Designing a minibinder against DinB

The target is the damage-inducible protein DinB from Rhodobacterales. Its site combines helices bearing histidines and an arginine with loops rich in phenylalanine and proline.

Target sequence: MNSQDPTRPFRLMARNNRLTNFRLGQTLRQLAPSEWEAPRSGFFPSLRSTLNHLLTVDLFYVDALEGGTTGFSHRETPEPYPDLDDLIAAQAEVDQRLIDFCEGLAPADLDRVVEVHRPDRVQREPLPELLLHMSHHATHHRGQVHAMLAATSIAPPPQFDEFLTRDATPARRDEMRALGWSEDYLAS

Starting binder, 67 residues: GPEDMTPDEREQYVHELFQKMFASEDLEEKRSYLEQMKAVPDLSDDTYAAILAWQRVVEARIAEAAQ

The predicted pose of the binder on its target:
Amino acid sequence: MNSQDPTRPFRLMARNNRLTNFRLGQTLRQLAPSEWEAPRSGFFPSLRSTLNHLLTVDLFYVDALEGGTTGFSHRETPEPYPDLDDLIAAQAEVDQRLIDFCEGLAPADLDRVVEVHRPDRVQREPLPELLLHMSHHATHHRGQVHAMLAATSIAPPPQFDEFLTRDATPARRDEMRALGWSEDYLAS
Amino acid sequence: GPEDMTPDEREQYVHELFQKMFASEDLEEKRSYLEQMKAVPDLSDDTYAAILAWQRVVEARIAEAAQ
């Protein structure tokens, strides 16, 4: 265990994000077909709009982390993933890209400034702060999704905010098995 | 105007417009509120995305009503 490695928290964050989104995807597959796009009271009008927003923001920031300059294009098409299974697959792909990015970090990288290209300006963010924002943003919107799911046929929905370390629920073991992950990998 | 507001004042202004939009029973009036929200500069990414998402809902309902 690399308890003094300053990059380890970001590896854990990225793995947590993937595992949590896996649970969310498994939960969403239980929806009756009409519930995905049904109008709801909330900041966004539906599960579909909320999760498309989360995905397109993730695509935007992961592109920037990887040195890209065109990721804003993902945010120019509202709800580019109207099909639930396509959204789940796209989220899994970008989650893995974030894991790969974080696994490649060296301590010196934590001093980097990431250029986030927008149509009329370049936003400059310290790398650790951008990564923390992505985690915060994902947790925020998963909270909105959890609230919406309480009014669906799935209720009560599982928790999307639990710790994935020593105090995890037994459900985490099944999810890790499905992903092919060991406890040693999750902790590394 | 909205460009003279602080960020907090802009978010409050948009919040008030959302309240009016939700309370309205007139689809054209809802559309008008959403256009007013969309014109506010320098909104957070999440607020702007929500405006666009609700605009698409309202436009779909207008199109459906015209059939």
């Amino acid at each position: 265990m690399n308890s003094q490695d300053p990059t380890r928290p970001f590896r854990l964050m990225a793995r947590n994000n993937r595992l949590t989104n896996f649970r969310l995807g498994q939960t969403l597959r239980q929806l009756a077909p009409s519930e995905w796009e049904a109008p709801r009271s909330g900041f966004f009008p539906s599960l579909r709009s909320t999760l498309n927003h989360l995905l397109t923001v993730d695509l935007f920031y992961v592109d920037a982390l990887e040195g890209g300059t065109t990721g804003f294009s993902h945010r120019e098409t509202p709800e580019p993933y109207p099909d639930l299974d396509d959204l789940i697959a796209a989220q899994a792909e970008v989650d893995q890209r974030l894991i790969d990015f974080c696994e490649g970090l060296a301590p010196a990288d934590l001093d980097r400034v990431v250029e986030v290209h927008r149509p009329d300006r370049v936003q400059r963010e310290p790398l650790p702060e951008l990564l923390l924002h992505m985690s915060h943003h994902a947790t925020h919107h998963r909270g909105q999704v959890h609230a919406m799911l309480a009014a669906t046929s799935i209720a009560p929905p599982p928790q999307f905010d639990e710790f994935l370390t020593r105090d995890a629920t037994p459900a985490r073991r099944d999810e890790m098995r499905a992903l092919g992950w060991s406890e040693d990998y999750l902790a590394s | 105007g909205p460009e003279d507001m602080t960020p907090d004042e802009r978010e409050q202004y948009v919040h008030e417009l959302f309240q009016k939009m939700f309370a309205s029973e007139d689809l054209e009036e809802k559309r008008s509120y959403l256009e007013q929200m969309k014109a506010v500069p320098d909104l957070s990414d999440d607020t702007y995305a929500a405006i666009l998402a609700w605009q698409r809902v309202v436009e779909a309902r207008i199109a459906e009503a015209a059939q």

The binder meets the site through its third helix. Its Asp45 and Asp46 face the target's arginines and histidines, respectively, while its Ala49, Ala50, Ala53, Trp54, Arg56 and Val57 lie mainly against the loops. All structures and binding effects here are computed estimates that only experiments could confirm.

Step 1. Mutating the binder's arginine 56 to histidine leaves predicted affinity essentially unchanged. Histidine keeps the contact with the target's Pro78 but loses the salt bridge to Glu79, while binder Ala53 gains contact with target Phe44. The salt bridge seems dispensable, and the starting design remains the best so far.

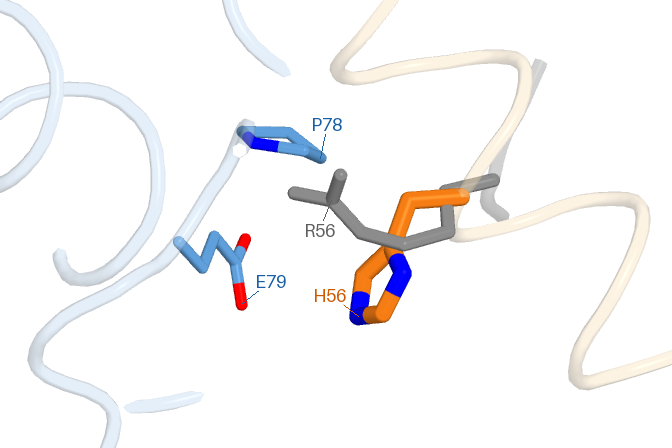
Arginine 56 to histidine beside target Pro78 and Glu79, with the old side chain gray, the new one orange and target residues blue. In every panel, a dashed line is a polar contact in that particular model; the text goes by what most predictions agree on, which may be fewer bonds.

Step 2. Changing alanine 50 to arginine is computed to be favorable. Alanine rests against the target's Phe43 and Phe44; arginine keeps the Phe43 contact and hydrogen-bonds to the backbone of Gly42 and Phe43. A long hydrogen-bond donor probably suits this loop's exposed carbonyls. Binder Ala53 also gains contact with target Phe44, and binder Ala49 leaves target His53. Arg50 is carried forward.

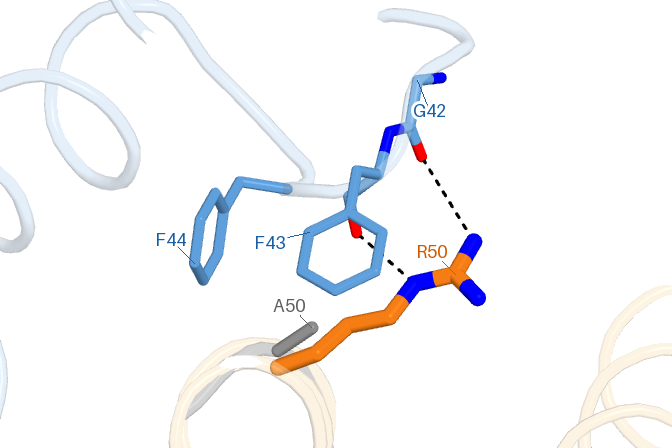
Alanine 50 to arginine, with target Gly42, Phe43 and Phe44.

Step 3. With aspartate 46 mutated to glutamate, predicted affinity increases. Both acids hydrogen-bond to the target's His53, His137 and His141, but glutamate lies against His53 instead of Phe43. Its extra methylene may let the carboxylate reach the histidines more comfortably. Glu46 joins Arg50 in the best design so far.

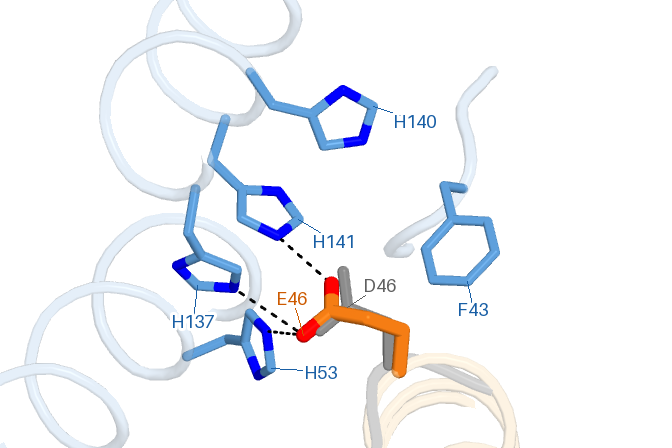
Aspartate 46 to glutamate, with target Phe43, His53, His137, His140 and His141.

Step 4. Aspartate 45 to phenylalanine, together with arginine 56 to tyrosine, is computed to be strongly unfavorable. Phe45 nestles against the target's Val57, Phe60, Phe72, His74 and Arg75 but gives up salt bridges to Arg75 and Arg118. Tyr56 touches target Arg48 and loses the bridge to Glu79. Binder Glu46 also loses its bonds to target His53 and His137, and binder Asp42 approaches the like-charged target Asp120. The added packing apparently cannot repay the polar losses, though the mutations' effects cannot be separated.

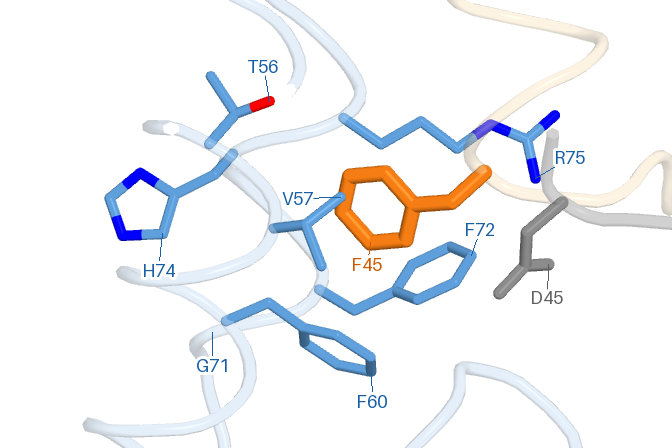
Aspartate 45 to phenylalanine, with target residues including Val57, Phe60, Phe72, His74 and Arg75.

Step 5. Mutating glutamate 46 to glutamine makes predicted affinity decrease sharply. The hydrogen bonds to the target's histidines vanish, leaving only contact with Phe43. Since the two side chains are nearly the same size, the charged carboxylate is probably what matters.

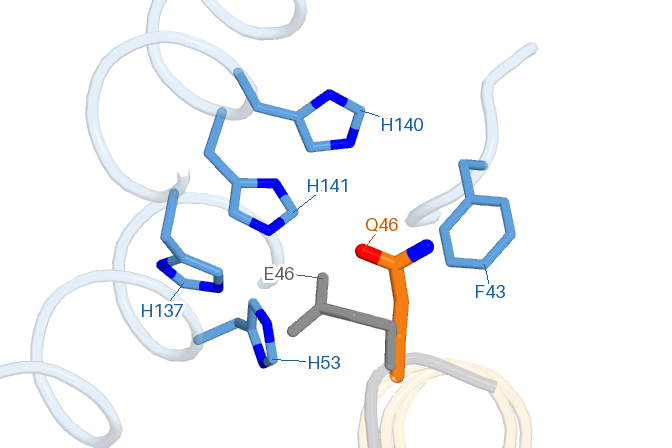
Glutamate 46 to glutamine, with target Phe43, His53, His137, His140 and His141.

Step 6. Pairing arginine 50 to valine with alanine 53 to glycine is computed to be highly unfavorable. No reliable bound arrangement emerges, so the new contacts are unknown. Valine cannot make arginine's side-chain bond to the target's Phe43 backbone, and glycine lacks the methyl that touches Phe44 and Pro45. Both also tend to weaken helices, so either could contribute.

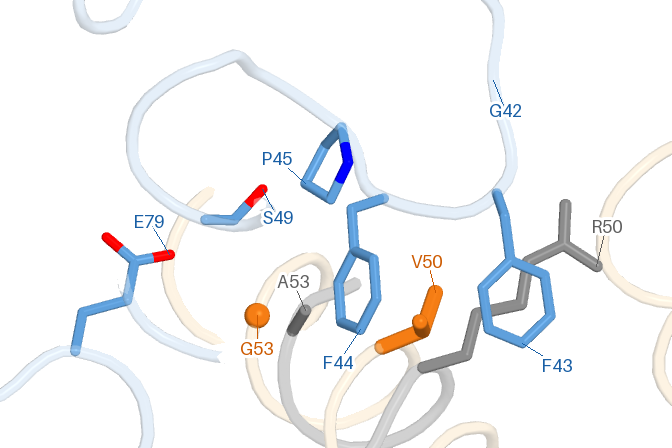
Arginine 50 to valine and alanine 53 to glycine, with target residues including Phe43, Phe44 and Pro45.

Step 7. When tryptophan 54 is mutated to glutamine, predicted affinity decreases. Tryptophan hydrogen-bonds to the target's Phe43 backbone and covers Phe44 and Pro45, whereas glutamine retains only the Pro45 contact. The indole likely fits because it combines a donor with a broad nonpolar face.

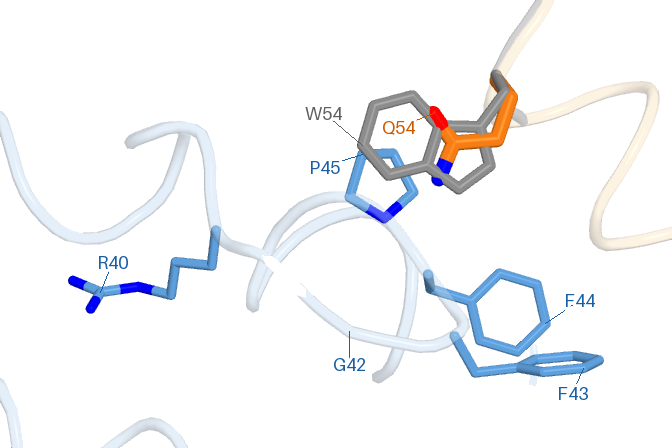
Tryptophan 54 to glutamine, with target Arg40, Gly42, Phe43, Phe44 and Pro45.

Step 8. Glutamate 25 to lysine, combined with arginine 50 to alanine, gives a large decrease in predicted affinity. Position 25, in a binder loop, has no lasting contact with the target in either form. Ala50 touches the target's Phe43 and Phe44 but lacks the backbone hydrogen bond. Step 2 makes that loss the likelier cause, although an indirect effect of Lys25 remains possible.

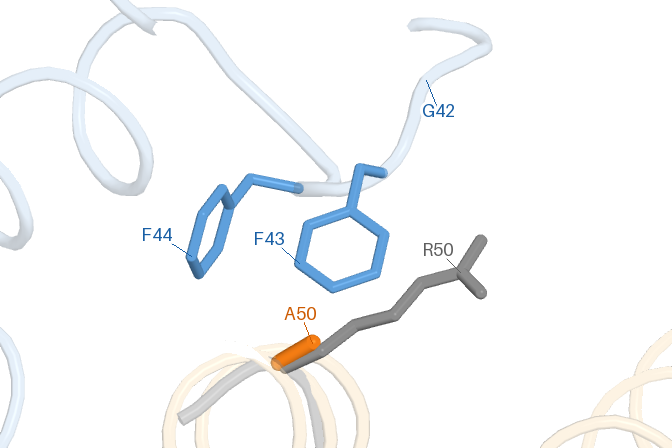
Arginine 50 to alanine, with target Gly42, Phe43 and Phe44.

Step 9. The combination of arginine 56 to histidine and valine 57 to tyrosine is computed to be favorable. By now Arg56 bridges to the target's Glu79 but also sits near its positively charged Arg48. His56 avoids that pairing and lies against Pro78 and Glu79. Tyr57 extends valine's contact with target Pro45 to Pro39, while binder Ala53 loses touch with Pro45. Less repulsion and more packing may both help, but neither mutation can be credited alone. Both are carried forward.

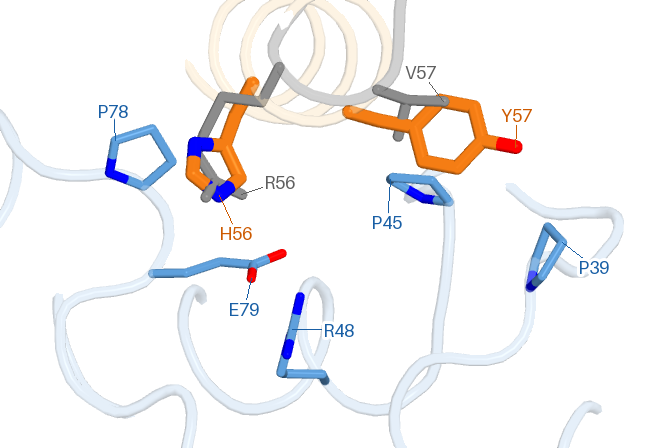
Arginine 56 to histidine and valine 57 to tyrosine, with target Pro39, Pro45, Arg48, Pro78 and Glu79.

Step 10. Predicted affinity decreases on mutating glutamate 46 to glycine. With no side chain, this position only grazes the target's Phe43. The missing bonds to the histidines probably account for the decline.

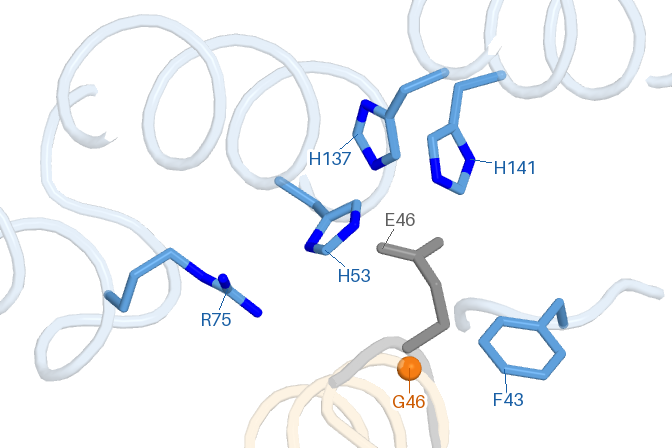
Glutamate 46 to glycine, with target Phe43, His53, Arg75, His137 and His141.

Step 11. Arginine 50 to methionine is computed to be very unfavorable. Methionine still leans on the target's Phe43 but makes no hydrogen bond to its backbone. Length and packing thus seem insufficient without arginine's polar, charged tip.

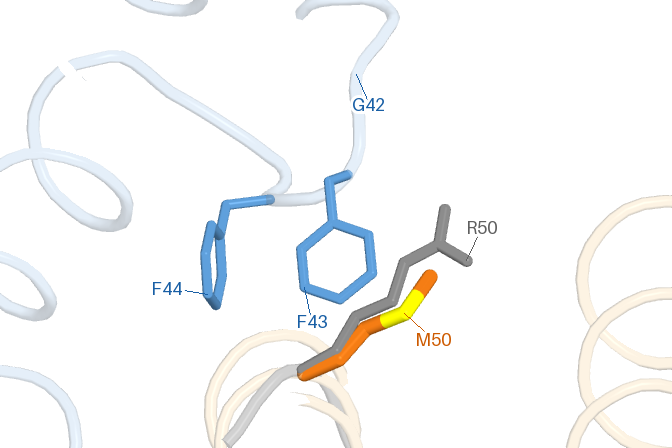
Arginine 50 to methionine, with target Gly42, Phe43 and Phe44.

Step 12. Changing glutamate 46 to methionine is computed to be unfavorable. Methionine contacts the target's Phe43, Phe44 and His141 without hydrogen-bonding to the histidines. Nonpolar contact appears to be a poor substitute for a carboxylate here.

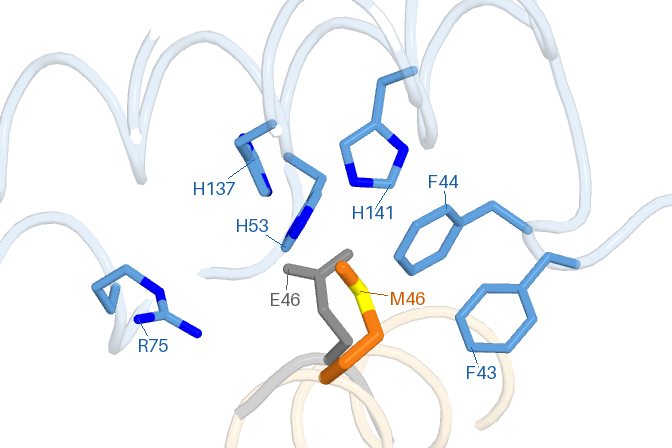
Glutamate 46 to methionine, with target Phe43, Phe44, His53, Arg75, His137 and His141.

Step 13. Glutamate 46 to glutamine is tried again, now alongside His56 and Tyr57, and predicted affinity decreases. As in step 5, the amide touches the target's Phe43 and forms no bonds to the histidines. The penalty is smaller this time, but the preference for the acid holds in both backgrounds.

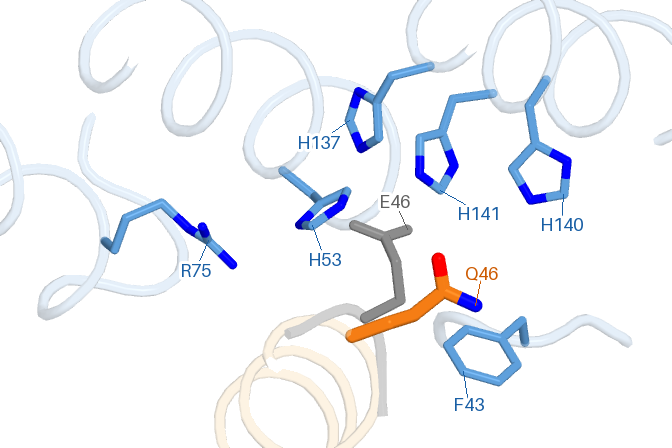
Glutamate 46 to glutamine, with target Phe43, His53, Arg75, His137, His140 and His141.

Step 14. Mutating alanine 49 to tryptophan brings a steep decrease in predicted affinity. Alanine sits against the target's Phe44, whereas tryptophan meets His53 and Arg75. Binder Asp45 stops packing against Arg75, as does binder Glu46 against His53, suggesting that the bulky ring crowds its neighbors.

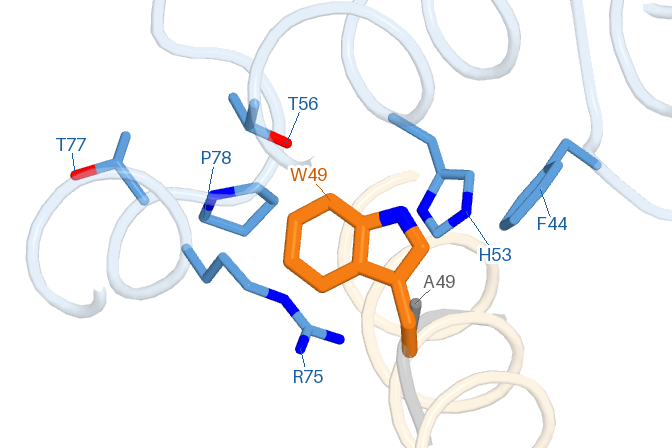
Alanine 49 to tryptophan, with target residues including Phe44, His53 and Arg75.

Step 15. Tyrosine 57 to alanine is computed to be roughly neutral. Alanine keeps contact with the target's Pro45 but cannot reach Pro39. That extra contact therefore seems to add little, which cautions against attributing step 9 to the ring. The best design so far keeps Tyr57.

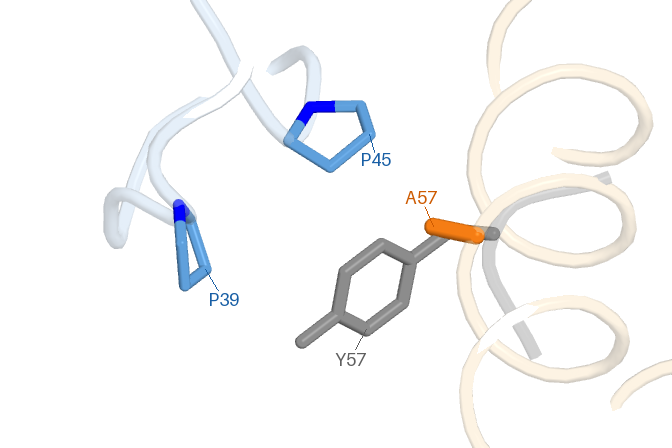
Tyrosine 57 to alanine, with target Pro39 and Pro45.

Step 16. After mutation of tyrosine 57 to phenylalanine, predicted affinity stays about the same. Both rings cover the target's Pro39 and Pro45, so the hydroxyl appears unnecessary. Tyr57 again stays.

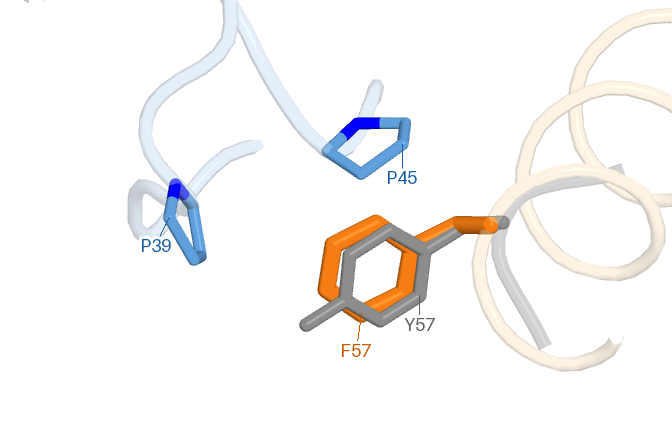
Tyrosine 57 to phenylalanine, with target Pro39 and Pro45.

Step 17. Together, glutamate 46 to aspartate and alanine 49 to serine are computed to be unfavorable. Ser49 keeps contact with the target's Phe44 and hydrogen-bonds to Arg75, as does the backbone of binder Asp45. Asp46, however, touches only target Phe43 and misses the histidines that it reaches in the starting design. The shorter acid may hold them less reliably, though serine's share in the result is unknown.

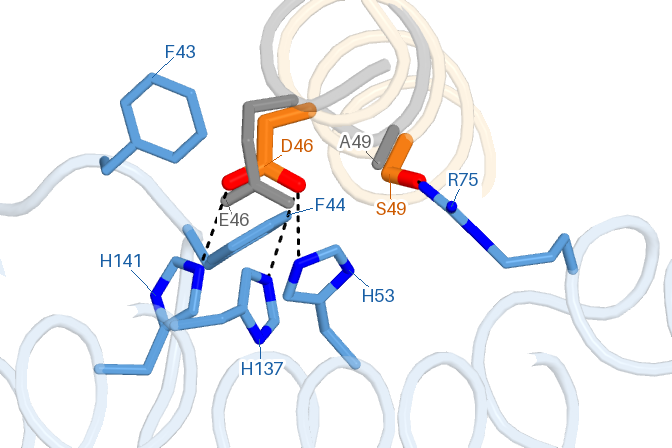
Glutamate 46 to aspartate and alanine 49 to serine, with target Phe43, Phe44, His53, Arg75, His137 and His141.

The best design overall comes from step 9 and carries Glu46, Arg50, His56 and Tyr57. Its interface is modelled with confidence, and its predicted affinity is far above that of the start.

Final binder: GPEDMTPDEREQYVHELFQKMFASEDLEEKRSYLEQMKAVPDLSDETYARILAWQHYVEARIAEAAQ

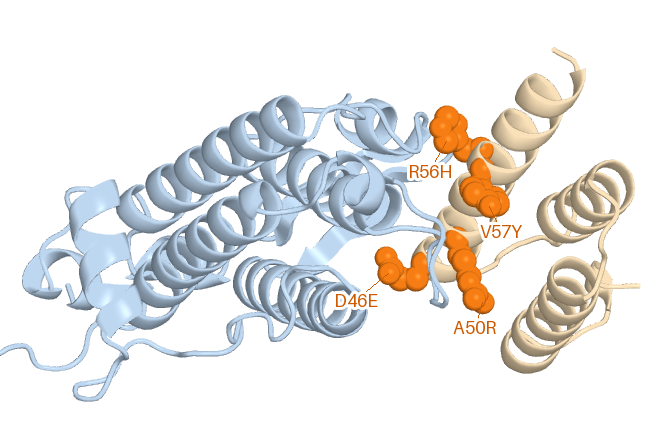
The final complex, with the target pale blue, the binder pale orange and side chains that differ from the start as orange spheres.

Against this target, the predictions favor a helix held by specific polar interactions. Binder position 46 wants glutamate to engage the target's His53, His137 and His141. Arginine at 50 and tryptophan at 54 suit the target's Phe43 loop, each bonding to its backbone while packing against its side chains. Aspartate at 45, paired with target Arg75 and Arg118, and alanine at 53 are worth keeping, although neither is tested alone.

The predictions also favor a small residue at binder position 49, and they accept histidine at 56 and tyrosine, phenylalanine or alanine at 57. They argue against neutral residues at 46, bulk at 49, and trading the hydrogen bonds at 50 or 54 for packing alone.